# Side-chain replacements in a minibinder against Hydra ZSWIM7-like protein

The target is zinc finger SWIM domain-containing protein 7-like from Hydra vulgaris.

Target sequence: MEELLIISKEILMQLKSYEDEKNNSSDKVISDEFLSVLNCVFPTLLEGALDLIDSSSVTRIECPKGRSIYKVNGSMGTVYTVMGSSLYCTCPTFYYSCVKKRSHTICKHLLAVYLAHATATLKHTTLSNKDYALTLLDN

Starting binder sequence: SEARAEIRERFVQELAERGLLRQVDDPEATFDLLVDELAPDGSPEAMEEAKQRFLAAERERLARRRQ

Predicted starting complex, target first:
């Protein structure tokens, strides 16, 4: 499992660096070759993650001290929290598939966060440092 | 400030002991943010309370996901 997490992190970092390279161009489209890699490394997740991108479901919440978390809108008004660096999501699929069964390293919500960075479709919300701290205490 | 450093170190240890470390990005920076904003007087008691509020919230979040 640790090797799978390392590989997953490497591929996700390559996806995020795609954002950096493409920010200097007008075309922020992920190549077909890289989409094929994502399908191979994260089978069954890409379609759902792209659906989340298409519905603008990913928001980055940040504060002036440089902390951030991600909120991803699920179906029926549910909202999931994603921790990008620790590769953690609050959704039930992450708990069962990534924590309990260890059949997957990430969920579609985590992949969607990285895709939103790469495609520049990320919504942004800036809170004061105090309001950000208070959200860490909420459920 | 030496009390702050000790509480911060204990915070990271308590996260690890309770199986919460993975769900917290950069736990030392998280601690500093919590204390700076929720314990501005800098007393050890206020810092400890801010820490315990966060740990309780994270434990509750984890318990809800296991249901």
């Amino acid at each position: 499992m640790e090797e799978l997490l390392i590989i997953s992190k490497e591929i996700l970092m390559q996806l995020k660096s795609y954002e950096d390279e493409k920010n200097n161009s007008s075309d922020k489209v992920i190549s077909d070759e890289f989409l094929s890699v994502l399908n191979c490394v994260f089978p069954t997740l890409l379609e759902g993650a792209l659906d989340l991108i298409d519905s603008s479901s990913v928001t980055r919440i940040e504060c002036p001290k440089g902390r951030s978390i991600y909120k991803v809108n699920g179906s029926m008004g549910t909202v999931y929290t994603v921790m990008g660096s620790s590769l953690y999501c609050t959704c039930p699929t992450f708990y069962y598939s990534c924590v309990k069964k260890r059949s997957h390293t990430i969920c579609k919500h985590l992949l969607a966060v990285y895709l939103a960075h790469a495609t520049a479709t990320l919504k942004h919300t800036t809170l004061s440092n105090k309001d950000y701290a208070l959200t860490l205490l909420d459920n | 400030s030496e009390a702050r450093a000790e509480i911060r170190e204990r915070f990271v240890q308590e996260l690890a002991e309770r199986g919460l470390l993975r769900q917290v990005d950069d736990p030392e920076a998280t601690f500093d943010l919590l204390v700076d904003e929720l314990a501005p007087d800098g007393s050890p008691e206020a810092m400890e309370e801010a820490k315990q509020r966060f740990l309780a919230a994270e434990r509750e979040r984890l318990a809800r996901r296991r249901q």

All structures here are predicted, and every outcome is computed from them rather than measured.

## The binder's loop and flanking helices

The first step, isoleucine in place of both Gln23 and Leu34 of the binder, is predicted to be deleterious. Ile23 still lies against target Tyr88 and gains a backbone hydrogen bond to target Ser86, while binder Arg22 loses its contacts with both. Ile34 sits closer to target Ala133 and Leu136, but the added packing apparently does not compensate.

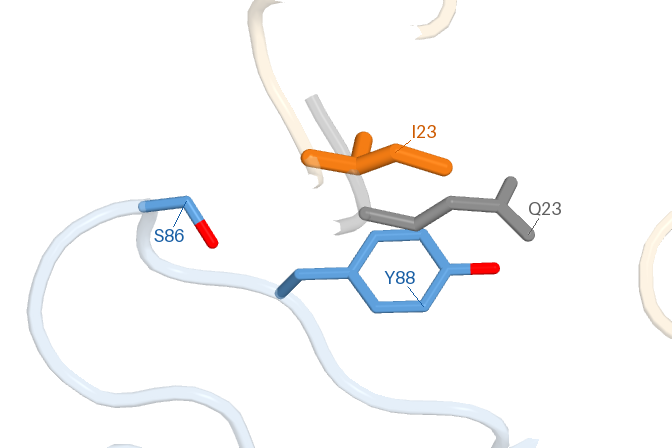
Isoleucine in place of Gln23 near target Ser86 and Tyr88, with the old side chain gray, the new one orange and target residues blue. The close-ups each come from a single predicted structure, whose polar contacts are dashed; the text goes by what most predictions agree on, which may be fewer bonds.

Phenylalanine in place of Asp26, with asparagine in place of Arg65, is predicted to be neutral. Phe26 gives up a salt bridge to target Arg67 and rests on target Ser85. Asn65 trades a hydrogen bond to target Tyr88 for one to the backbone of Thr90. The starting design remains the best design so far.

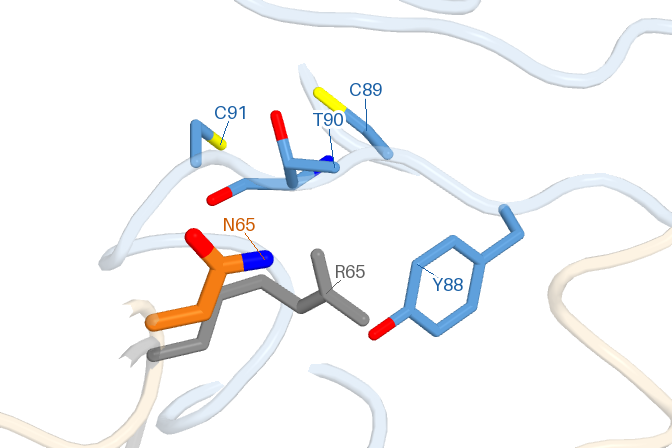
Asparagine in place of Arg65, beside target residues Tyr88 to Cys91.

Isoleucine in place of Gln23, now with valine in place of Arg66, is predicted to be deleterious. Val66 keeps the contact with target Tyr95 and adds a backbone hydrogen bond to Tyr96. Binder Arg22 again loses target Ser86 and Tyr88, which suggests that the β-branched Ile23 disturbs the loop.

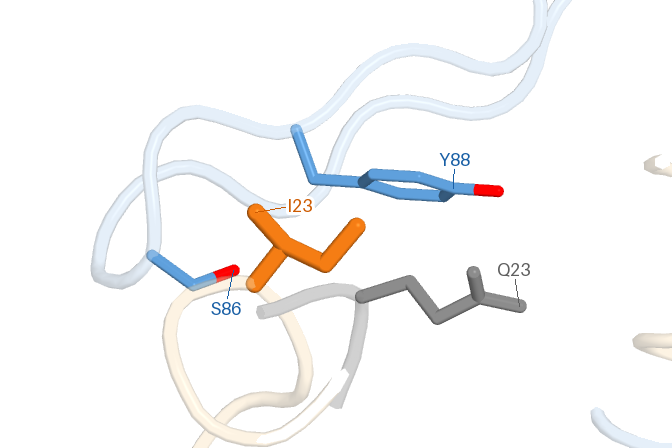
Isoleucine in place of Gln23, with target Ser86 and Tyr88.

With alanine in place of Glu37 and leucine in place of Arg61, the predicted effect is deleterious. Ala37 retains target Lys130 but no longer reaches Asn129 or Ala133. Leu61 touches target Thr90 and Asn139, but cannot reproduce arginine's hydrogen bonds to the backbone of Leu136 and Asp138. Either loss could be responsible.

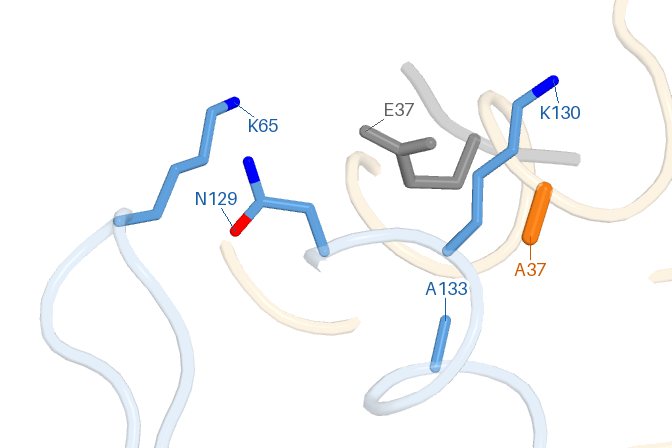
Alanine in place of Glu37, near target Lys65, Asn129, Lys130 and Ala133.

Phenylalanine in place of Arg22, with isoleucine in place of Ala50, is predicted to be beneficial, and both are carried forward. Phe22 loses the backbone hydrogen bond to target Ser86, but keeps Tyr88 and reaches Val99. Position 50 has no persistent target contact before or after, so any contribution is probably indirect. Target Arg67 exchanges its salt bridge with binder Asp26 for hydrogen bonds to Ala29 and Thr30. Neither replacement can be credited alone.

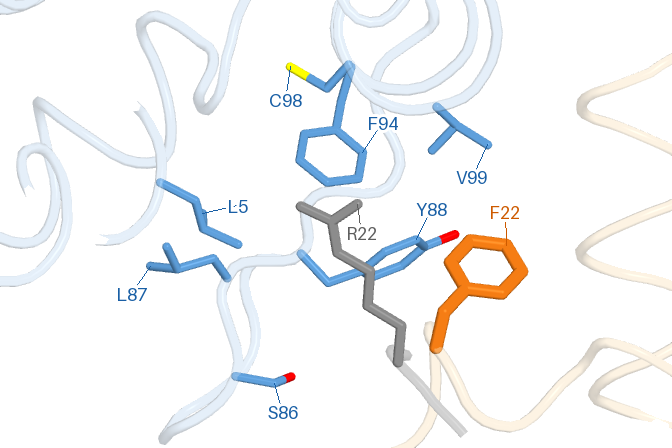
Phenylalanine in place of Arg22, among target residues including Ser86, Tyr88, Phe94 and Val99.

## The end of the binder's third helix

Leucine in place of Glu37, with tyrosine in place of Arg65, is predicted to be strongly deleterious. Leu37 loses the salt bridge that glutamate now makes to target Lys65. Tyr65 keeps the hydrogen bond to target Tyr88 and spreads over Cys89 to Pro92, so a broader contact is no guarantee of a better design.

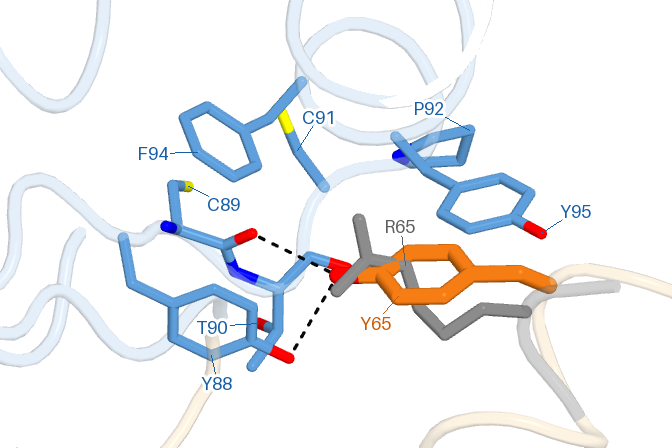
Tyrosine in place of Arg65, against target residues Tyr88 to Pro92, Phe94 and Tyr95.

A single replacement, glutamine in place of Arg65, is predicted to be beneficial and joins the best design so far. Gln65 preserves the hydrogen bonds to target Tyr88 and the Thr90 backbone, and adds others to the backbone of Cys89 and Cys91. Its amide can both donate and accept, and probably has the right reach for this exposed main chain.

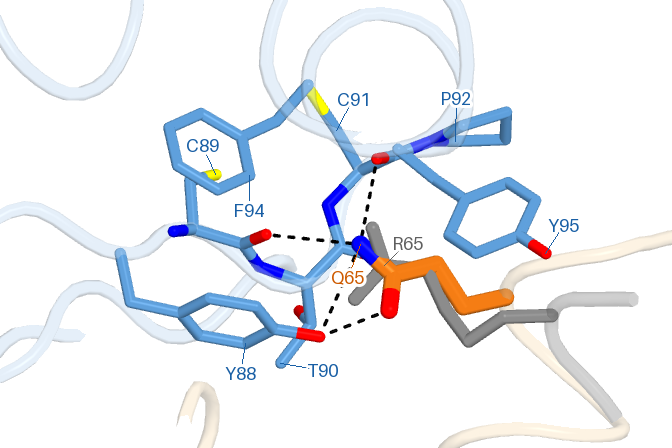
Glutamine in place of Arg65, with target residues Tyr88 to Pro92, Phe94 and Tyr95.

## The binder's second helix and its surroundings

The prediction is neutral for phenylalanine in place of Leu33 with alanine in place of Asp36, and neither is kept. Leu33 touches target Tyr132 and Ala133, whereas the ring also reaches Cys63, Lys65, Arg67, Asn129 and Leu136. Ala36 forfeits a salt bridge to target Lys65, and the backbones of binder Asp25 and Ala29 lose hydrogen bonds to Arg67.

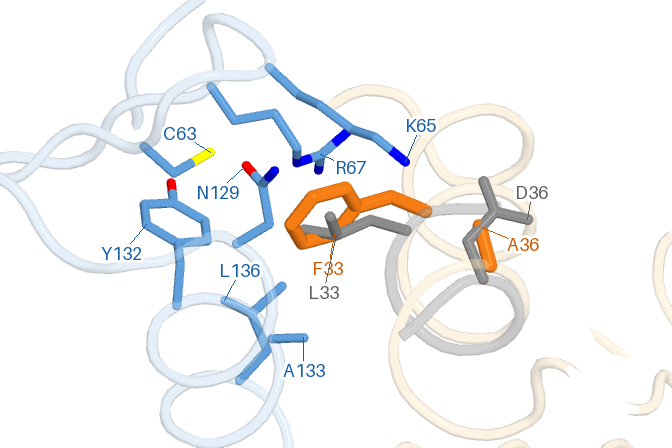
Phenylalanine in place of Leu33 and alanine in place of Asp36, near target Cys63, Lys65, Arg67 and Tyr132.

Lysine in place of both Ala29 and Glu37 is predicted to be strongly deleterious. The complex cannot be modelled reliably, so the new contacts are unknown. Ala29 borders target Arg67, and Glu37 borders Lys65 and Lys130, making charge repulsion a plausible cause.

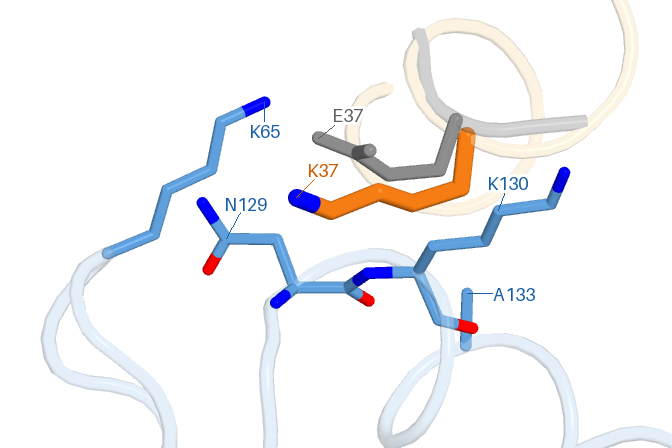
Lysine in place of Glu37, laid onto the earlier design's pose near target Lys65, Asn129, Lys130 and Ala133.

On its own, phenylalanine in place of Leu33 is predicted to be neutral and is set aside. The ring makes the same extended contacts, but binder Asp25 loses hydrogen bonds to target Arg67, Gly84 and Ser86. Better packing may be offset by weaker anchoring of the loop.

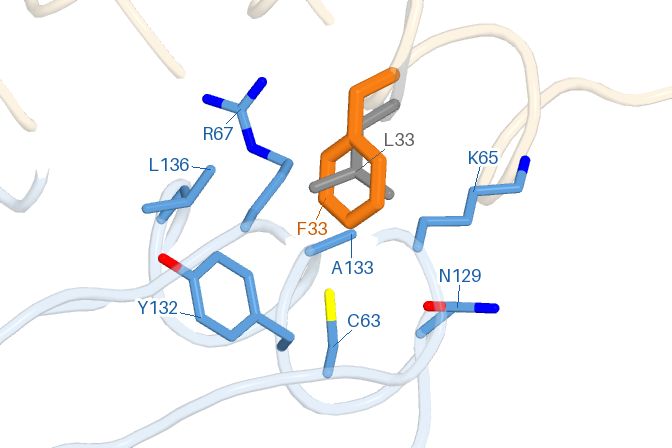
Phenylalanine in place of Leu33, among target Cys63, Lys65, Arg67, Asn129, Tyr132, Ala133 and Leu136.

Alanine in place of Leu34, with phenylalanine in place of Glu60, has a strongly deleterious predicted effect. Leu34 covers target Ala133, Leu136 and Leu137, while alanine only grazes Ala133. Phe60 finds no lasting partner, where glutamate brushed target Asn139. The binder shifts on the target, perhaps because it has lost hydrophobic support.

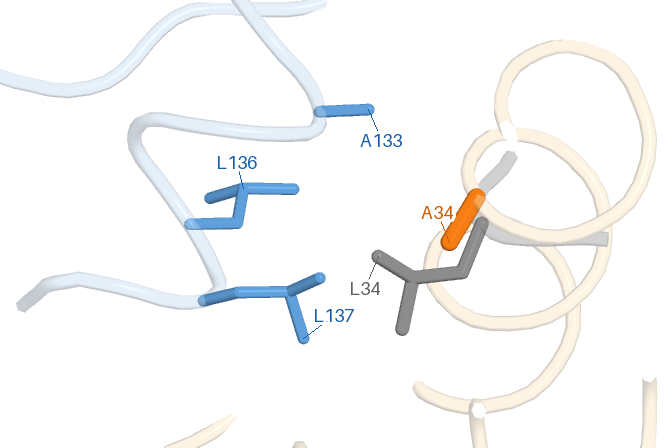
Alanine in place of Leu34, facing target Ala133, Leu136 and Leu137.

Arginine in place of Phe22, together with phenylalanine in place of Leu33, is predicted to be beneficial, giving a new best design so far. The restored Arg22 touches target Tyr88 and Val99 just as phenylalanine did, and Phe33 again extends from target Cys63 to Leu136. Binder Gln65 now also leans on Tyr88. Since Phe33 alone is neutral, the gain appears to require Arg22, though its own contacts do not show why.

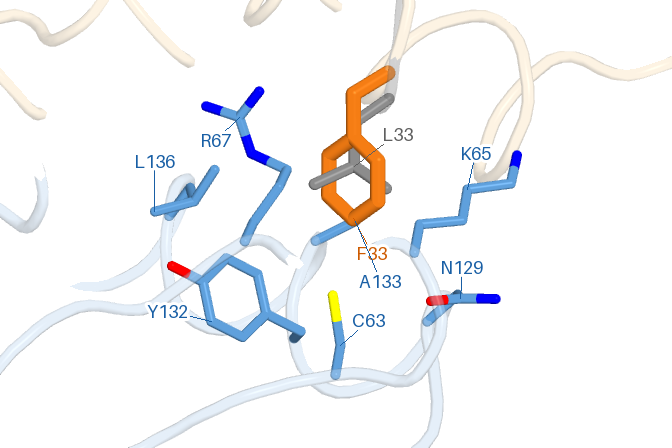
Phenylalanine in place of Leu33, with target residues including Cys63, Arg67, Tyr132 and Leu136.

## Around target Tyr88 and Tyr132

Threonine in place of Arg22, with tryptophan in place of Gln65, is predicted to be strongly deleterious. The short Thr22 leaves target Tyr88 and Val99. Trp65 reaches target Pro92 but loses the hydrogen bonds to Tyr88, Cys89 and Cys91. Both tested designs with an aromatic residue at 65 fare poorly, suggesting that a ring is too bulky here, although each carries a second replacement.

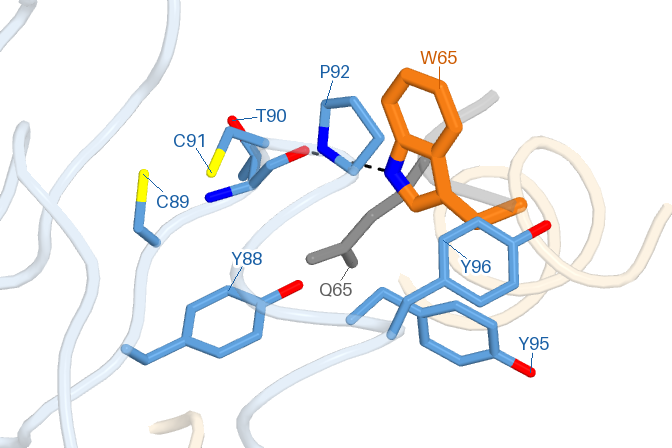
Tryptophan in place of Gln65, beside target residues Tyr88 to Pro92, Tyr95 and Tyr96.

For tryptophan in place of Phe33 with methionine in place of Ala57, the predicted result is deleterious. Trp33 loses target Ala133 and Leu136, so the larger ring may sit less well in the site. Met57 extends from target Leu137 to Asp138 and Asn139, without a net advantage for the pair.

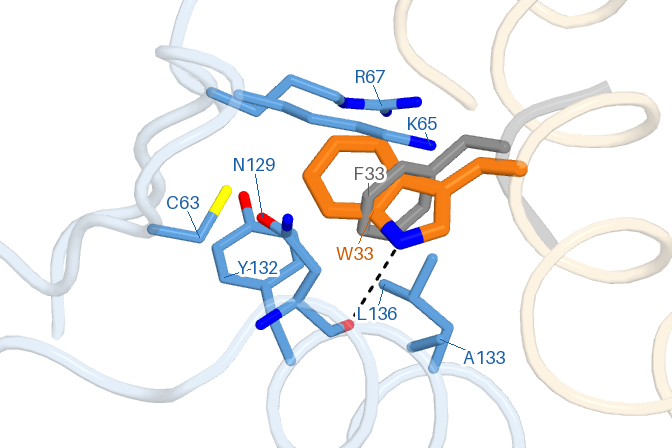
Tryptophan in place of Phe33, near target residues including Cys63, Arg67, Tyr132, Ala133 and Leu136.

Tyrosine in place of Arg22, with glutamate in place of Gln23, is predicted to be strongly deleterious. Tyr22 leaves target Tyr88 and only skims Ser86 and Val99. Glu23 gains a hydrogen bond to Tyr88, but binder Gln65 stops resting against that ring and Leu62 loses target Tyr95. The loop replacements thus seem to unsettle the third helix too.

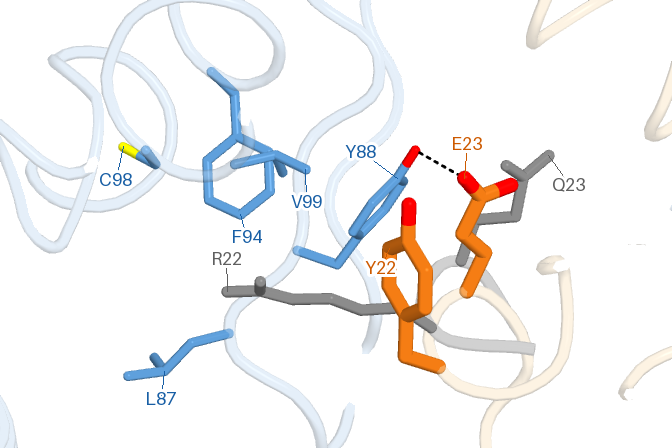
Tyrosine in place of Arg22 and glutamate in place of Gln23, near target Leu87, Tyr88, Phe94, Cys98 and Val99.

Histidine in place of Gln23 is, by itself, predicted to be deleterious. It keeps the contact with target Tyr88, yet binder Arg22 loses Val99 and Gln65 loses its packing against Tyr88. Glutamine may best accommodate its neighbours around this tyrosine.

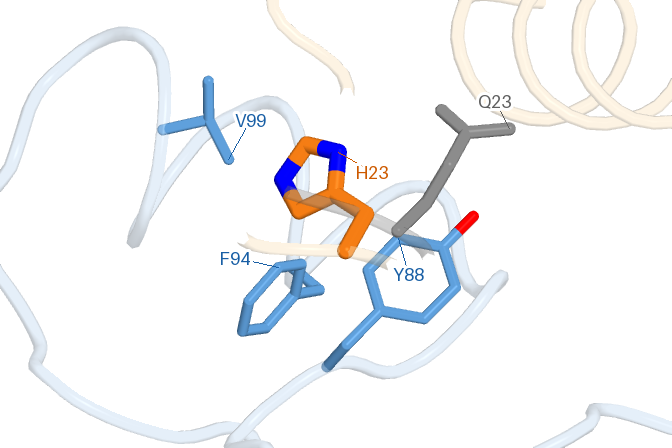
Histidine in place of Gln23, with target Tyr88, Phe94 and Val99.

## Target Lys65 and Tyr95

Serine in place of both Glu37 and Arg66 is predicted to be neutral and is not adopted. Ser37 keeps target Asn129 but loses Ala133 and the salt bridge to Lys65. Ser66 loses a hydrogen bond to target Tyr95, while retaining its packing there and the backbone bond to Tyr96. Neither lost polar interaction appears essential.

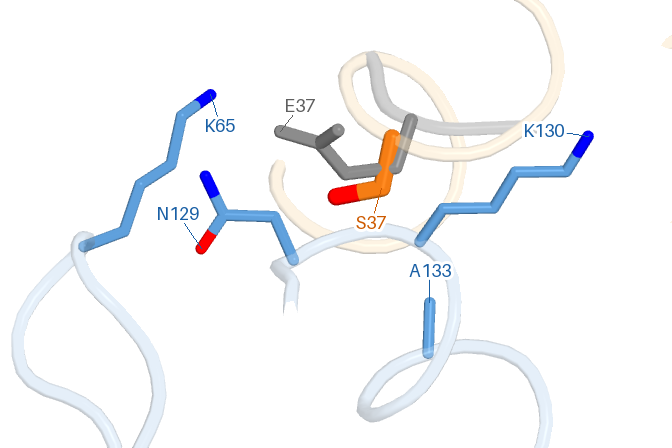
Serine in place of Glu37, near target Lys65, Asn129, Lys130 and Ala133.

## The complete interface

The best design overall has phenylalanine in place of Leu33, isoleucine in place of Ala50 and glutamine in place of Arg65. It is predicted to be far better than the start, with a confidently modelled interface.

Final binder sequence: SEARAEIRERFVQELAERGLLRQVDDPEATFDFLVDELAPDGSPEAMEEIKQRFLAAERERLARQRQ

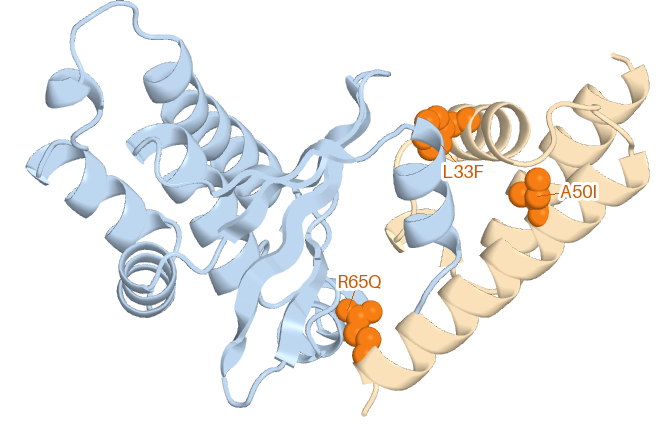
The whole final complex, with the target pale blue, the binder pale orange and the side chains that differ from the start as orange spheres.

The predictions favor a hydrophobic face over target Tyr132 to Leu137, supplied by binder Phe33, Leu34, Leu38, Phe54 and Ala57. Phenylalanine suits position 33 when paired with Arg22. Designs with tryptophan at 33, or alanine or isoleucine at 34, fare worse, though each has another replacement. Ile50 is retained without a demonstrated role.

Around that face, the predictions favor polar side chains that bond to the target's backbone: Asp25 to Gly84 through Ser86, Arg61 to the stretch around Leu136, and Gln65 to Cys89 and Cys91. Glutamine at 65 is the only replacement predicted to be beneficial in isolation. Arg22 and Gln23 are the preferred partners for target Tyr88, while positions 37 and 66 tolerate serine. The predictions argue against replacing Gln23, placing aromatic rings at 65, or adding positive charge opposite target Lys65, Arg67 and Lys130.